A protein surface that mixes charged side chains with exposed hydrocarbon poses two problems at once: a binder must cover the nonpolar groups, and it must compensate any charge that it takes out of water. The target here, a DsbA family protein from Streptomyces, presents such a surface across its helices and loops.

Target sequence: MNDVTPPATARAVLEVWCELQCPDCRTALDDVRALRARYGDALDIQLRHFPLEKHQHALAAAQAAEEAWAQGQGWPYTEAVLARTEELGKRGEELLVEVAREMGLDAEEVDTALIDGRHLLIIDADEAEGRAIGVTGTPTYVIDGQRLDGGKSQEGLRARIEEIADRLLAG

The starting design is a minibinder of 69 residues: QGINLLKLTPEEIEREIEANAENRLRRFYKAKGRELTDFEIKFAEALATYLVARRYEEQKIEKEVREGQ

Backbone model:
């Protein structure tokens, strides 16, 4: 039989250490959307939690996002909250529950997840892994074992990610 | 958060824990729609302690990073 192997496009993974009160992570959504549009399913873009201590509601937002993931709408919820980072800073957990309700999630379960700690271990594990690989700010990207720091500057980051993704996916 | 836990006395940290626990108990009550059991109360108080301790450790780590430690 002739080898009808699909092109040598490997599934590539981009990890984004991020937190939902961070204005730089909000700005990074443009790059995430462009990467998603360019690569489709070939590039798996994964959120990794890194709640910054200086952002009062970042941990709560990470807990709410994990609950949204459990309810099957993780990225839509994450993007909706990031679109309202200034409002999150002012309204905190009220906004997190309101966004869940607006999206048709079980908002009472999101509210419960903010107070019962059910997702804290997942979030702490992401944060610990991030610190172990040198993450000190958000957003920070990892692709092919290469860490790209967005917390200091985002100029050129998408182009660099594209360079790496193109190489990984070349066939 | 605006509160620098690293500068608080142990008594002041205990008051932060108590404030967190009070808020959490109120929200547990609202979410359950009934009186909380003794276990639920103790769990909420333990969680408040954990969350304040977590914030303290994060502030300690952030300070060490900022100071080049």
């Amino acid at each position: 039989m002739n080898d009808v192997t699909p092109p040598a496009t490997a599934r590539a993974v981009l990890e984004v250490w991020c937190e939902l009160q961070c204005p730089d992570c909000r700005t990074a959504l443009d790059d995430v959307r462009a990467l998603r549009a360019r690569y489709g399913d070939a590039l798996d873009i994964q959120l990794r939690h890194f709640p910054l201590e200086k952002h009062q509601h970042a941990l709560a937002a990470a807990q709410a996002a994990e609950e949204a993931w459990a309810q099957g709408q993780g990225w839509p919820y994450t993007e909706a909250v990031l679109a309202r980072t200034e409002e999150l800073g002012k309204r905190g957990e009220e906004l997190l529950v309101e966004v869940a309700r607006e999206m048709g999630l079980d908002a009472e379960e999101v509210d419960t997840a903010l107070i019962d700690g059910r997702h804290l271990l997942i979030i702490d594990a992401d944060e610990a892994e991030g610190r172990a690989i040198g993450v000190t700010g958000t957003p920070t990207y990892v692709i092919d074992g290469q860490r790209l720091d967005g917390g200091k500057s985002q100029e050129g980051l998408r182009a660099r990610i594209e360079e790496i993704a193109d190489r990984l996916l070349a066939g | 958060q605006g509160i620098n836990l690293l500068k608080l006395t142990p008594e002041e940290i205990e008051r932060e824990i108590e404030a967190n626990a009070e808020n959490r108990l109120r929200r547990f009550y609202k979410a359950k729609g009934r009186e909380l059991t003794d276990f639920e109360i103790k769990f909420a108080e333990a969680l408040a302690t954990y969350l304040v301790a977590r914030r303290y450790e994060e502030q300690k780590i952030e300070k060490e990073v900022r100071e080049g430690q």

Every structure and effect described here comes from computational prediction of the interface, not from measurement. Each step mutates the working design, the best variant up to that point.

Step 1 is Gln59Asn, in the binder's second helix, where glutamine lies against target Glu53 and hydrogen-bonds to it. Under this mutation, the interface is predicted to become weaker. The variant cannot be placed reliably on the target. Asparagine offers the same amide on a chain one carbon shorter, so reach may be what matters.

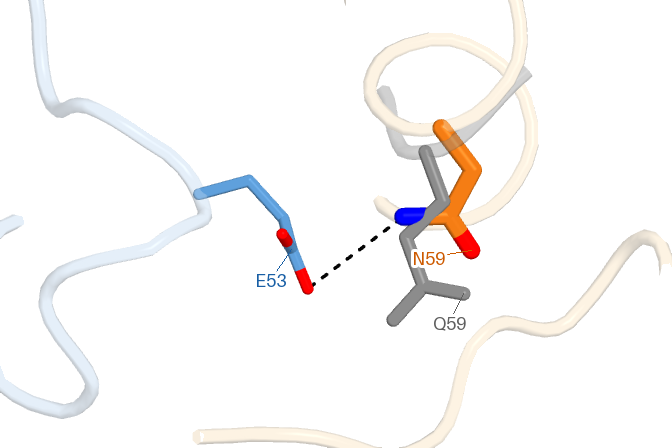
Gln59Asn is shown beside target Glu53, with the old side chain gray, the new one orange and the target's residues blue. The close-ups each come from a single predicted structure, whose polar contacts are dashed; the description keeps to bonds found in a majority of the models.

Step 2, Arg24Phe, moves to the first helix, where arginine rests on target Ile115 and hydrogen-bonds to its backbone. Compared with the working design, the variant ranks lower for predicted binding. Its position on the target is uncertain. A phenyl ring could cover isoleucine but cannot donate that hydrogen bond, a plausible cause of the loss.

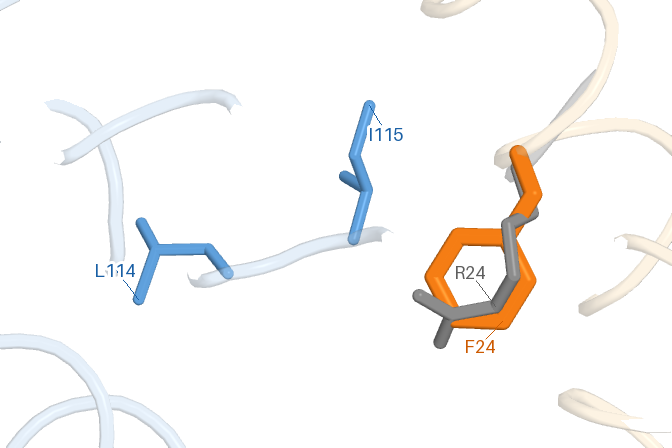
Arg24Phe is overlaid on the earlier pose, near target Leu114 and Ile115.

Step 3 combines Arg27Tyr and Phe28Leu in the first helix. Both original residues touch target Ile115; the arginine also forms salt bridges with target Glu93 and Asp111, and the phenylalanine meets Asp116. Following these mutations, predicted binding is reduced. No dependable complex emerges. Tyrosine cannot replace the salt bridges, but this pair alone does not show which mutation is responsible.

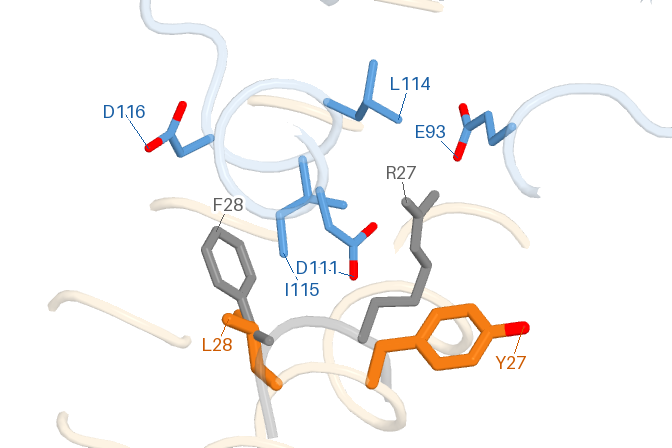
Arg27Tyr and Phe28Leu are overlaid on the earlier pose, near target Glu93, Asp111, Ile115 and Asp116.

Step 4 makes Phe28Leu alone, replacing the ring that lies on target Ile115 and Asp116. The computed verdict is improved binding, and the mutation enters the working design. Leucine keeps only the Ile115 contact, and binder Ile61 parts from target Arg131. A smaller aliphatic group may fit better beside the isoleucine. The comparison also points to Arg27Tyr as the harmful mutation in step 3.

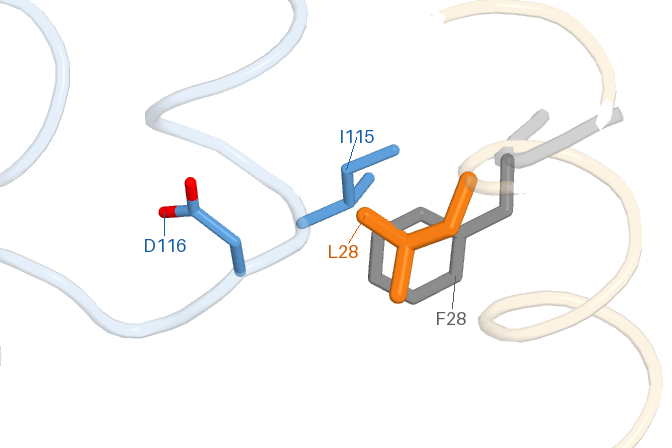
Phe28Leu is shown with target Ile115 and Asp116.

Step 5, Glu58Lys, reverses a charge in the second helix, where glutamate touches target Glu53 and sits near target Glu127. With lysine present, the binder's hold is expected to tighten, and the mutation is kept. Lys58 lies against both target glutamates, forms a salt bridge with Glu127 and hydrogen-bonds to the backbone of Pro51, while binder Arg55 gains packing against Glu53. Turning repulsion into attraction probably outweighs the lysine's closeness to the positive Arg131 of the target.

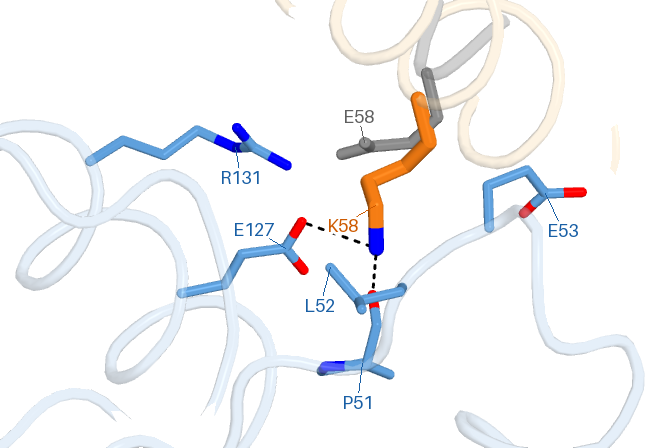
Glu58Lys is shown among target Pro51, Glu53, Glu127 and Arg131.

Step 6 is Glu62Ala. This second-helix glutamate rests on Leu52 and Glu53 in a target loop and hydrogen-bonds to the backbone of Glu53 and Lys54. Under the mutation, the modelled interface becomes neither appreciably stronger nor weaker, so Glu62 stays. Alanine makes no lasting contact, and binder Arg55 loses its salt bridge to Glu53. The contacts do not explain why these losses cost so little.

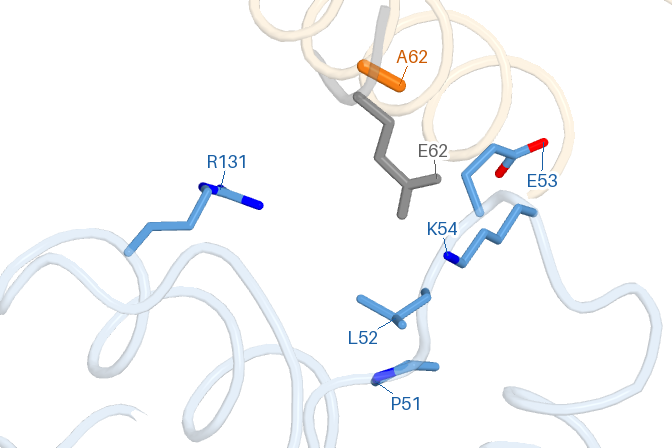
Glu62Ala is shown beside target Leu52, Glu53 and Lys54.

Step 7, Glu62Gln, replaces the same loop-binding carboxylate with an amide. Against the working design, this variant ranks lower for predicted binding. Glutamine finds no stable partner, binder Arg55 leaves target Glu53, and binder Lys58 stops packing against target Glu127. These wider losses may matter, since removing the charge is tolerated with alanine.

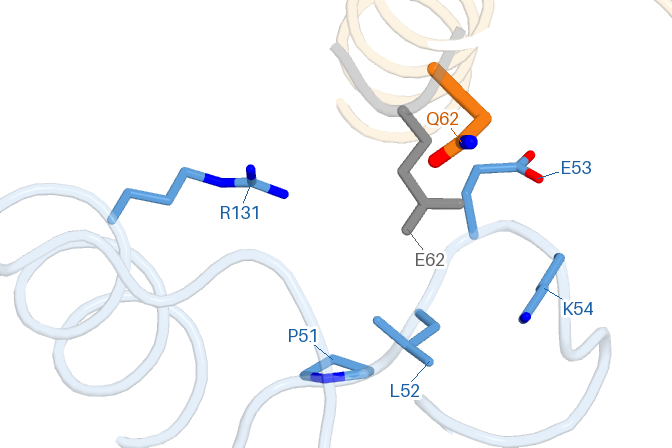
Glu62Gln is shown with target Pro51 through Lys54 and Arg131.

Step 8 pairs Arg55Ser with Lys58Met in the second helix. The arginine forms a salt bridge with target Glu53, while the lysine engages target Pro51, Glu53 and Glu127. Following the two mutations, predicted binding is enhanced, and both are carried forward. Ser55 hydrogen-bonds to Glu53, and Met58 lies against it. Two salt bridges disappear, but so does the like-charge approach to target Arg131, and neutral groups may be cheaper to withdraw from water. Neither mutation can be credited separately.

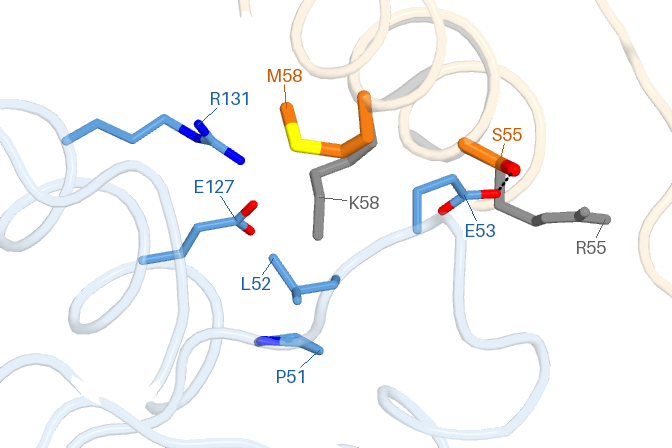
Arg55Ser and Lys58Met are shown with target Pro51, Glu53, Glu127 and Arg131.

Step 9, Ser55Trp, replaces the serine that hydrogen-bonds to target Glu53. The computed verdict is much worse binding. Tryptophan also hydrogen-bonds to Glu53 and adds packing, as do binder Leu47 and Tyr50 elsewhere. However, binder Glu62 loses target Leu52 and nears the charge of Glu53, and binder Val65 loses target Thr136. The bulky ring may shift the helix, at a cost the new contacts cannot repay.

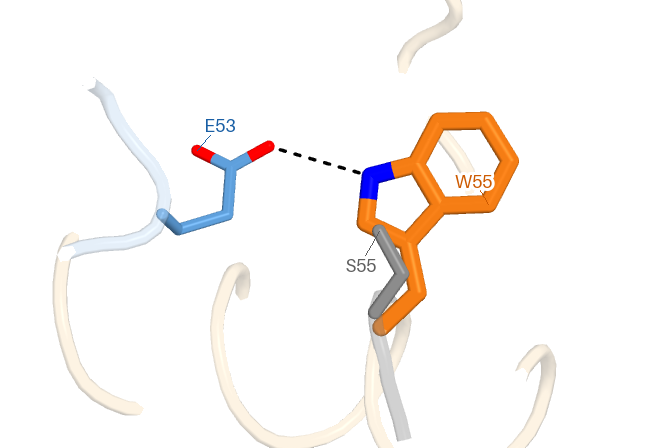
Ser55Trp is shown beside target Glu53.

Step 10 is Glu62Tyr, at the glutamate that contacts target Leu52, Glu53 and Lys54. With tyrosine present, the binder's hold is expected to loosen greatly. No trustworthy arrangement of the two proteins is found. Because alanine is tolerated here in an earlier background, poor accommodation of the ring seems likelier than lost hydrogen bonds alone.

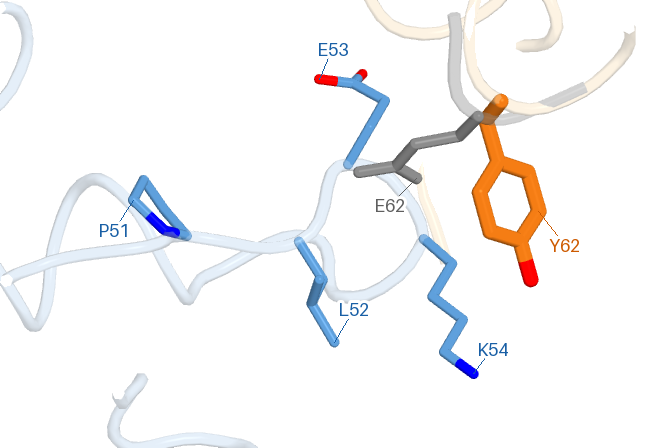
Glu62Tyr is shown with target Pro51 through Lys54.

Step 11 combines Arg27His and Arg54Tyr. Binder Arg27 pairs with target Glu93 and Asp111 and touches Ile115; binder Arg54, in the second helix, pairs with target Asp124 and Glu127 and touches Leu59. Under these mutations, the interface is predicted to become far weaker. The binding geometry is unresolved. Removing positive partners from two acidic patches is the likely cause, though the share of each is unknown.

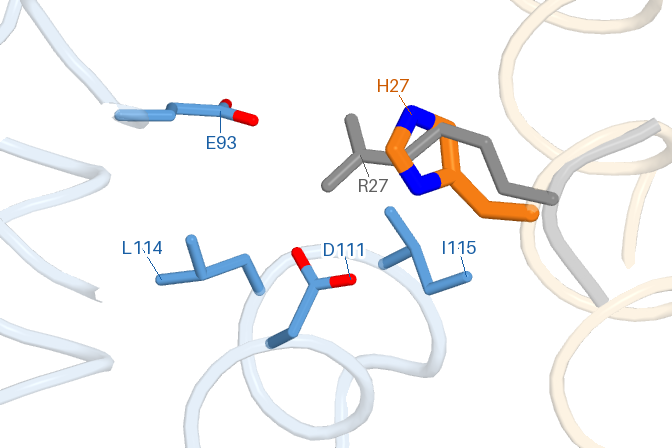
Arg27His is overlaid on the earlier pose, near target Glu93, Asp111 and Ile115.

Step 12 makes Gln1Asn and Arg54His. The binder's terminal glutamine only grazes target Gln56, while the arginine bridges target Asp124 and Glu127. Relative to the working design, the variant ranks far lower for predicted binding. It has no reliable placement. Histidine, shorter than arginine and mostly neutral, is the natural suspect, although it is not tested alone.

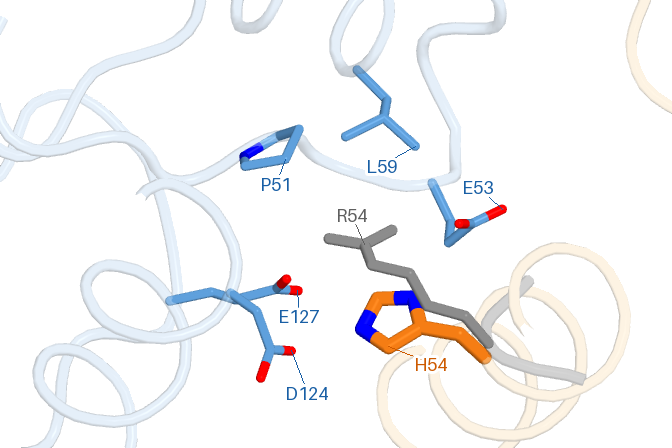
Arg54His is shown among target Glu53, Leu59, Asp124 and Glu127.

Step 13, Leu28Lys, changes the first-helix leucine that rests on target Ile115. Following this mutation, predicted binding is sharply reduced. The new contacts cannot be assigned with confidence. Leucine and phenylalanine both give the isoleucine a nonpolar neighbour, whereas lysine probably brings a charge where it is poorly solvated.

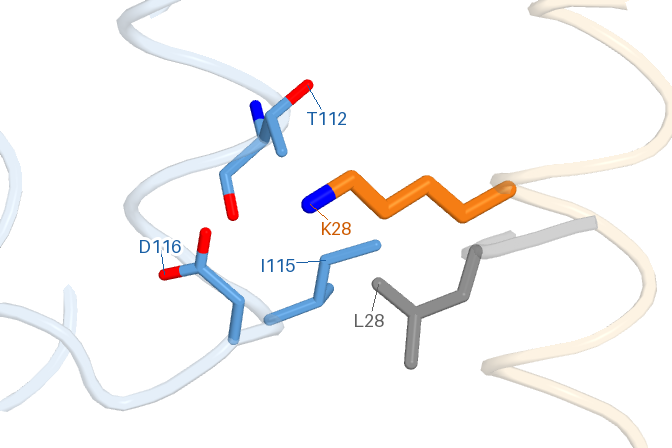
Leu28Lys is overlaid on the earlier pose, near target Thr112, Ile115 and Asp116.

Step 14 repeats Glu62Gln, now in a binder carrying Ser55 and Met58, with the glutamate still on target Leu52, Glu53 and Lys54. The computed verdict is worse binding. Glutamine merely brushes Glu53 and Lys54, and binder Val65 loses target Thr136. In both backgrounds, the amide appears a poor substitute for the carboxylate despite its similar shape.

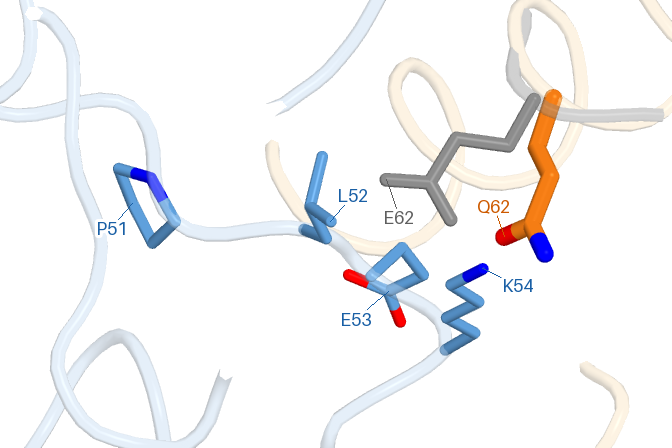
Glu62Gln is shown beside target Leu52, Glu53 and Lys54.

Step 15 pairs Leu47His with Tyr50Asn in the second helix. The leucine covers target Asp116 and Gly117, and the tyrosine hydrogen-bonds to target Asp124. With both mutations present, the binder's hold is expected to loosen greatly. No well-defined complex results. Histidine may pack less well, and asparagine may fall short of Asp124, but the two effects cannot be separated.

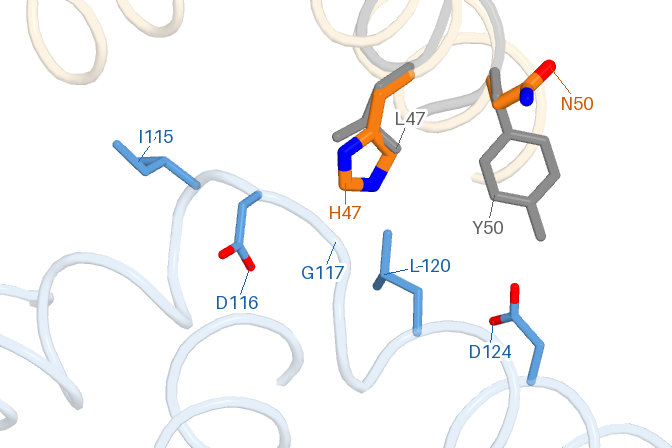
Leu47His and Tyr50Asn are overlaid on the earlier pose, near target Asp116, Gly117, Leu120 and Asp124.

Step 16 combines Ala44Ile and Met58Asn in the second helix. The alanine has no consistent target contact, and the methionine lies against target Glu53. Under these mutations, the interface is predicted to become stronger, and both are kept. Ile44 lightly touches target Ile115 and Asp116, while Asn58 retains Glu53 and hydrogen-bonds to target Glu127. Binder Arg24 gains a hydrogen bond to the backbone of target Leu114, and target Glu53 gains a salt bridge from binder Arg54 while losing its hydrogen bond to binder Gln59. A better polar network, extra packing or both could account for the gain.

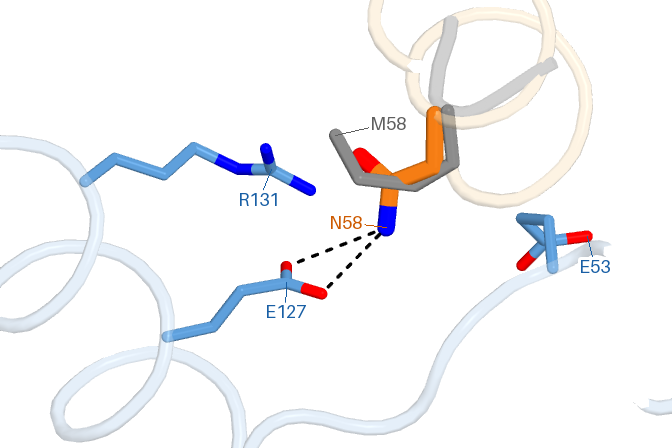
Met58Asn is shown with target Glu53, Glu127 and Arg131.

The best design of the series carries Phe28Leu, Ala44Ile, Arg55Ser and Glu58Asn. It ranks far above the start for predicted binding, and its interface is modelled with confidence.

Final sequence: QGINLLKLTPEEIEREIEANAENRLRRLYKAKGRELTDFEIKFIEALATYLVARSYENQKIEKEVREGQ

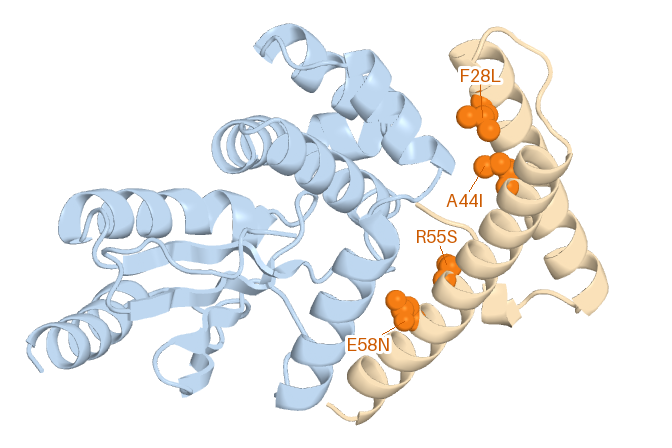
The whole final complex is shown with the target pale blue, the binder pale orange and the side chains that differ from the start as orange spheres.

The predictions favor a binder that surrounds target Ile115 and supplies arginines to the acidic patches. In the first helix, this means Arg24 bonding to the target backbone, Arg27 pairing with target Glu93 and Asp111, and a moderately sized nonpolar residue, leucine, at position 28. In the second, Leu47 and Leu51 cover target Asp116, Gly117 and Leu120, while Tyr50 and Arg54 meet target Asp124, with the arginine also reaching Glu53 and Glu127. Support for these four comes only from modelled contacts and, except for Leu51, paired mutations.

Around target Glu53, the favored binder has small, neutral polar residues at 55 and 58, the full reach of glutamine at 59, and glutamate at 62, where alanine is tolerated in the one background tried. The predictions argue against aromatic rings at binder positions 24, 27, 55 and 62, lysine at 28, glutamine at 62, and a negative charge at 58 facing target Glu127.